The binding site on the putative lipoprotein LppC is built mostly from loops, which place aromatic and aliphatic side chains among charged groups, polar groups and exposed backbone. A minibinder has to cover the nonpolar surface while offering the polar groups partners to replace the water it displaces. No experimental measurements are used here; all structures and binding effects are computational predictions.

Target: MKLTSRAFEEGESIPRKYTCQGEGVSPPLEISGVPADAKSLVLLLDDPDVPTFVRKEQMWDHWVVYDIPSSTTRVEEGDKLGTLGKNTSGNNCYEGPCPPDREHRYFFHLYALDTKLGFPEGETKQEVLDAMQGHILAQAELMGRYEKS

Starting binder: QTSVIGTVSDPPAEVKEAKEATATLEYQGKKVEAKMVGPDKNDEASFFFEDDGKLRRLNATLSEDENGLAPFTRLGRSNVPKDADVRILKLEL

The starting design, which serves as the first lead, meets the target mainly with strands 2 to 5 and a loop bearing its R77 and N79.

With the loop swap N79P, binding holds steady, per the model. Binder N79 hydrogen-bonds to target S89, whereas proline has no polar side chain and makes no lasting contact. That bond appears dispensable in this setting, and the lead is unchanged.

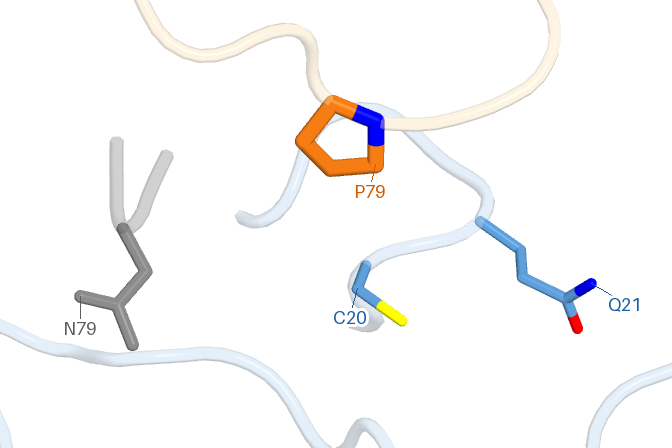
N79P near target C20 and Q21, with the old binder overlaid on the new pose; in close-ups, old side chains are gray, new ones orange and target residues blue. Here and below, any dashes link polar atoms that lie close in one sampled model; a bond that most other predictions lack is treated as absent in the text.

The model suggests that A21L, K54Y and L55Q together leave affinity far lower than before. In strand 5, binder Y54 settles against target S89 and G90, which the lysine only grazed, while Q55 keeps target W60 but loses R55. Binder position 21 stays marginal. A polar amide may suit the indole less well than leucine does, though no swap is isolated.

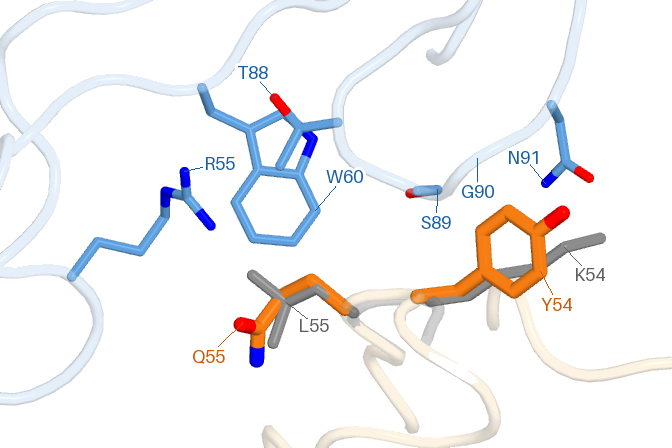
L55Q and K54Y with target R55, W60 and T88 to N91.

After F48M, the binder is predicted to hold the target far more loosely than the current lead does. Binder F48, in strand 4, rests on target V54, W60 and P100; with methionine, the model cannot place the binder reliably. A flexible chain probably cannot replace a broad, rigid ring across this nonpolar patch.

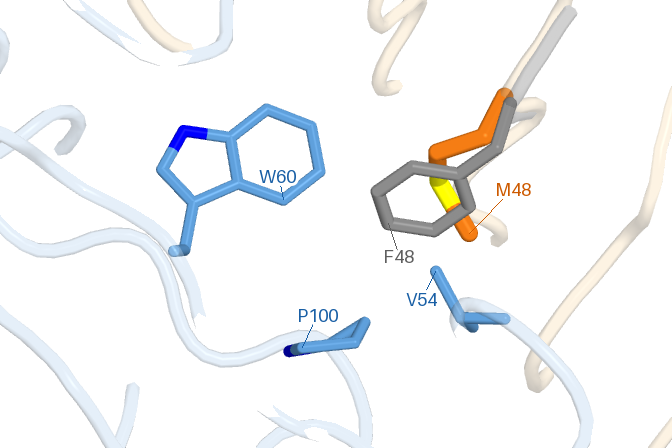
F48M with target V54, W60 and P100.

The variant carrying F48L, K54L and L55H is computed to bind far less strongly than the current lead. No dependable binding geometry emerges. Losing the binder's F48 ring could be enough, but the simultaneous change to L55, its partner against target W60, may also count.

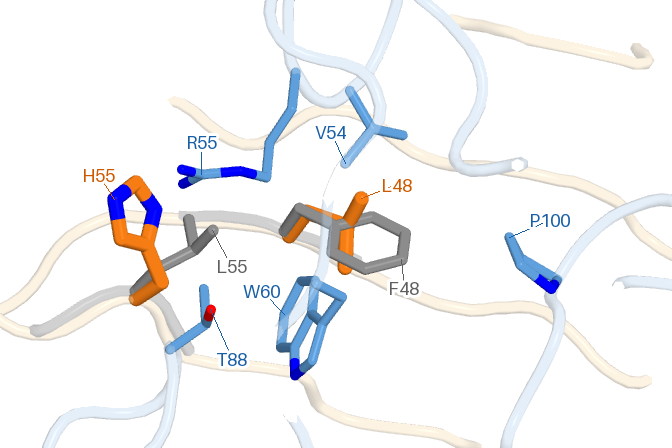
L55H and F48L on the earlier pose, with target V54, R55, W60, T88 and P100.

Together, A21G, R56Y and R77S render the binder more potent in the prediction. Binder G21 only brushes target F53, and position 56 has no stable contact before or after. S77 gives up the arginine's packing and backbone hydrogen bond at target C20. Meanwhile binder S78 gains hydrogen bonds to target S89 and E95, and N79 moves from the S89 side chain to its backbone. A better-seated loop may explain the gain, and all three swaps enter the current lead.

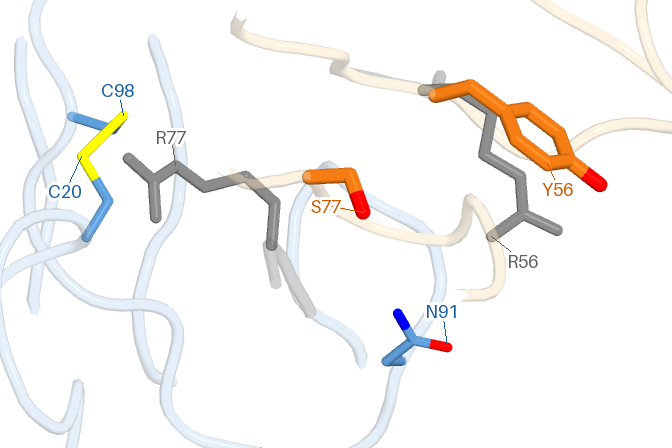
R77S and R56Y with target C20, N91 and C98.

Introduced into the current lead, M36K, F48M and S78N produce a large predicted loss in binding. The complex is too uncertain to read. Binder M36 was peripheral and S78 bonded to target S89 and E95, but F48M, already damaging alone, could account for the result.

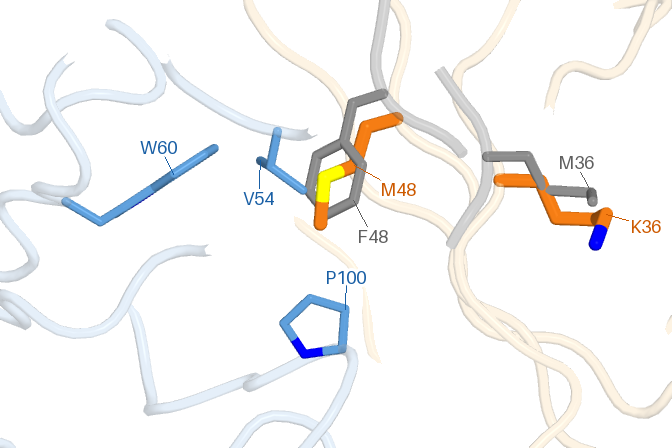
F48M and M36K with target V54, W60 and P100.

With K35I, E44A and S46P, binding drops sharply, per the model. No reliable pose is found. In the lead, binder K35 in strand 3 lies on target F53 and hydrogen-bonds to its backbone, and E44 forms a salt bridge with target K148. Isoleucine and alanine cannot supply those polar interactions, and proline may distort strand 4; their shares are unresolved.

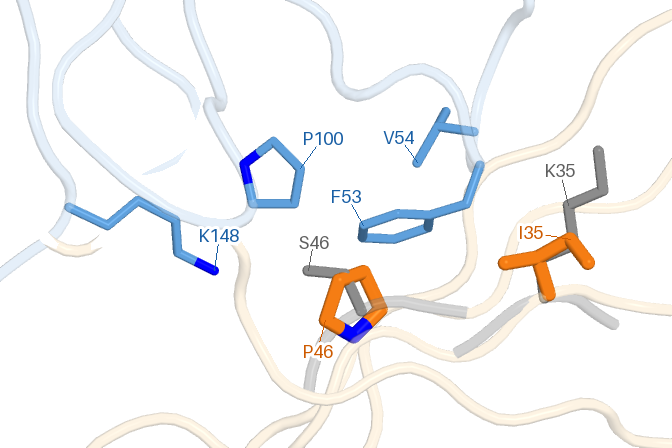
K35I and S46P with target F53, V54, P100 and K148.

The model suggests that R57Q leaves affinity higher than before. In strand 5, the binder's arginine only packs against target C98; glutamine keeps that contact and adds a hydrogen bond to the C98 backbone. Further bonds appear from binder K54 to the target G90 backbone, between the backbones of binder L55 and target S89, and from binder N59 to target K148. The shorter, neutral amide seems to let the whole strand seat better. This variant becomes the current lead.

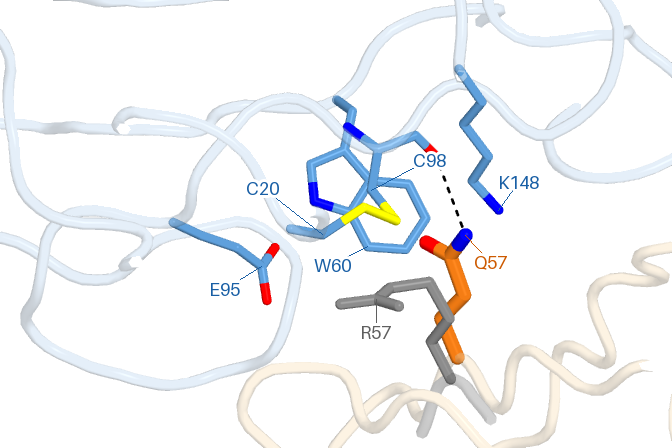
R57Q with target C20, W60, E95, C98 and K148.

After V37A, K54R and N79Y, the binder is expected to grip far more loosely than the current lead does. The pose moves, and binder A37 in strand 3 keeps target P100 but trades D101 for F53. Binder R54 retains a bond to target N91 but not to G90, and Y79 loses those to S89 and N91. Erosion of this polar network is a plausible cause.

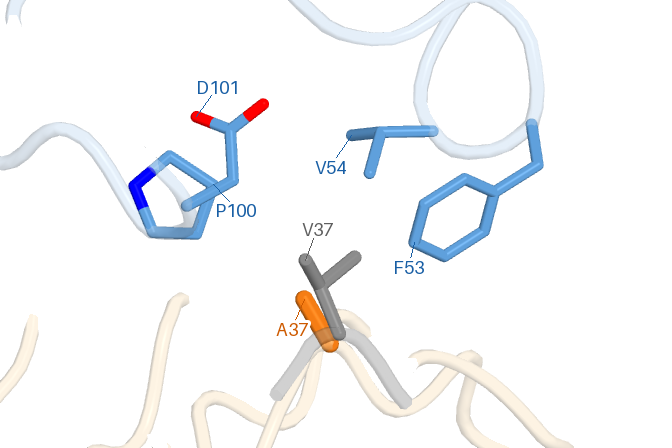
V37A with target F53, V54, P100 and D101.

The variant with K35E, L55M and N79D is predicted to bind far less strongly than the current lead. In a displaced pose, binder M55 still covers target W60, but E35 and D79 only skim target F53 and N91, respectively. Carboxylates cannot donate hydrogen bonds as lysine and asparagine do, which may explain the missing bonds at both positions.

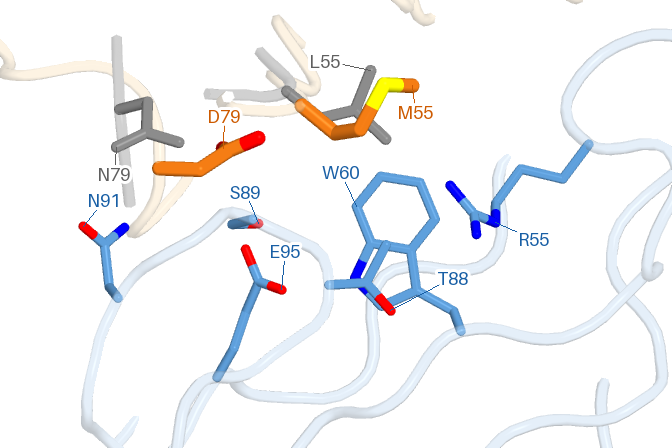
L55M and N79D with target R55, W60, T88, S89, N91 and E95.

In combination, G21V, K35V and D40W render the binder much less potent, as modelled. Binder V35 still lies on target F53 but cannot bond to its backbone, and neither V21 nor the loop residue W40 finds a steady partner. Binder S78 and N79 also lose bonds to target E95 and the S89 backbone. The added nonpolar surface apparently fails to compensate.

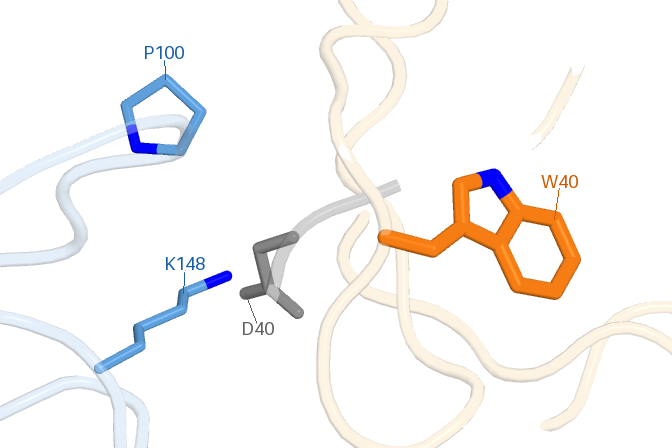
D40W with target P100 and K148.

Introduced into the current lead, E20P, F48V and K54F produce a large computed loss in binding. The binder repositions, with P20 in strand 2 still against target F53. Binder V48 reaches target V54 and W60 but not P100, consistent with a need for the larger ring. Binder F54 exchanges hydrogen bonds to target G90 and N91 for packing on K86, S89 and G90.

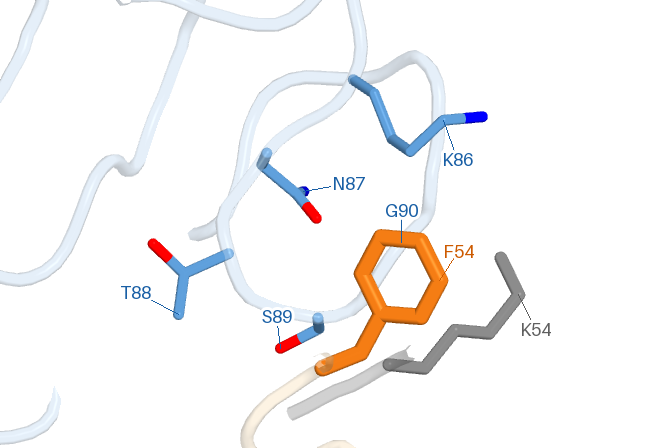
K54F with target K86 to G90, the old binder overlaid on the new pose.

With Q57F, binding falls steeply, per the model. The binder's new ring packs against target W60, E95 and C98, but the hydrogen bond to the C98 backbone disappears and the pose changes. Given that glutamine also outperforms arginine, this position seems to call for a modest polar side chain more than for bulk.

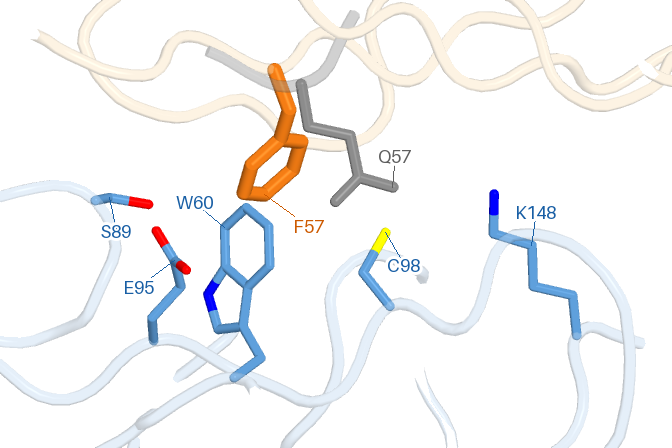
Q57F with target W60, S89, E95, C98 and K148.

The model suggests that K35P, M36Q and F48A leave affinity far lower than before. The binder cannot be placed with confidence. Alanine strips away the ring that covers the target's nonpolar patch, and proline removes the amine that bonds to target F53 while probably straining strand 3. Either could suffice.

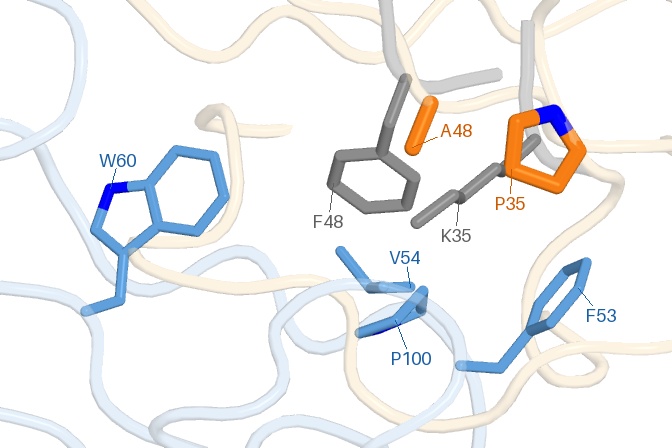
F48A and K35P on the earlier pose, with target F53, V54, W60 and P100.

After N59Y, the binder is predicted to hold on more loosely than the current lead does. In strand 5, tyrosine replaces the hydrogen bond to target K148 with packing on C20, Q21 and K148 and a bond to Q21. However, the pose shifts, breaking the salt bridge from binder E44 to target K148 and the bond from binder Q57 to target C98. The local gains appear to cost more elsewhere.

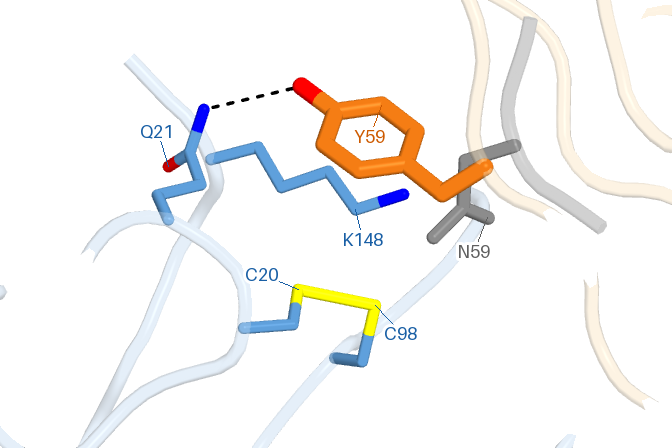
N59Y with target C20, Q21, C98 and K148.

The variant with S3K, P12V and L69K is computed to bind more strongly than the current lead. These binder positions, in strand 1, helix 1 and a loop, make no steady target contact before or after. Elsewhere, binder N79 now bonds to the side chains of target S89 and E95, and the L55 backbone gains a bond to S89. Binder N79 releases the S89 backbone, S78 releases E95, and V37 leaves target D101. These exchanges do not clearly explain the gain. All three swaps are kept.

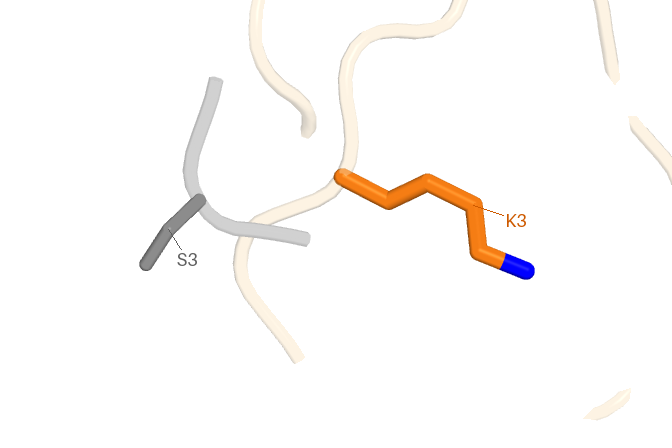
S3K, with the old binder overlaid on the new pose and no target residue near enough to draw.

The best design overall combines S3K, P12V, A21G, R56Y, R57Q, L69K and R77S. Its interface is modelled with confidence, and its predicted binding is far better than that of the starting design.

Final binder: QTKVIGTVSDPVAEVKEAKEGTATLEYQGKKVEAKMVGPDKNDEASFFFEDDGKLYQLNATLSEDENGKAPFTRLGSSNVPKDADVRILKLEL

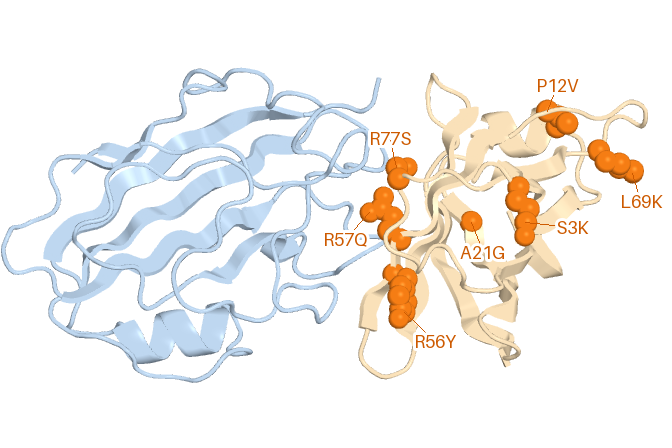
The final complex, with the target pale blue, the binder pale orange and side chains that differ from the start as orange spheres.

For this target, the predictions favor a compact nonpolar core bordered by well-placed hydrogen bonds. The clearest preferences are for the aromatic ring of binder F48, spanning target V54, W60 and P100, and the neutral amide of binder Q57, bonding to the target C98 backbone. Binder L55 and V37 add aliphatic packing on target W60 and P100, while binder K35 and K54 donate hydrogen bonds to the target F53 and G90 backbones, although these four were only changed alongside other residues. Target K148 is met by acidic E44 and small, polar S46 and N59 from the binder, and target E147 pairs with binder K41. Binder N79 engages target S89 and E95, though it was dispensable in the starting design.

The predictions argue against replacing the ring at binder position 48 with a smaller or flexible group, and against aromatic bulk at 57 or 59. Combinations that remove the lysine at 35 or 54 also fare poorly. Here, extra packing tends not to pay when it displaces the binder or sacrifices hydrogen bonds to the target's backbone.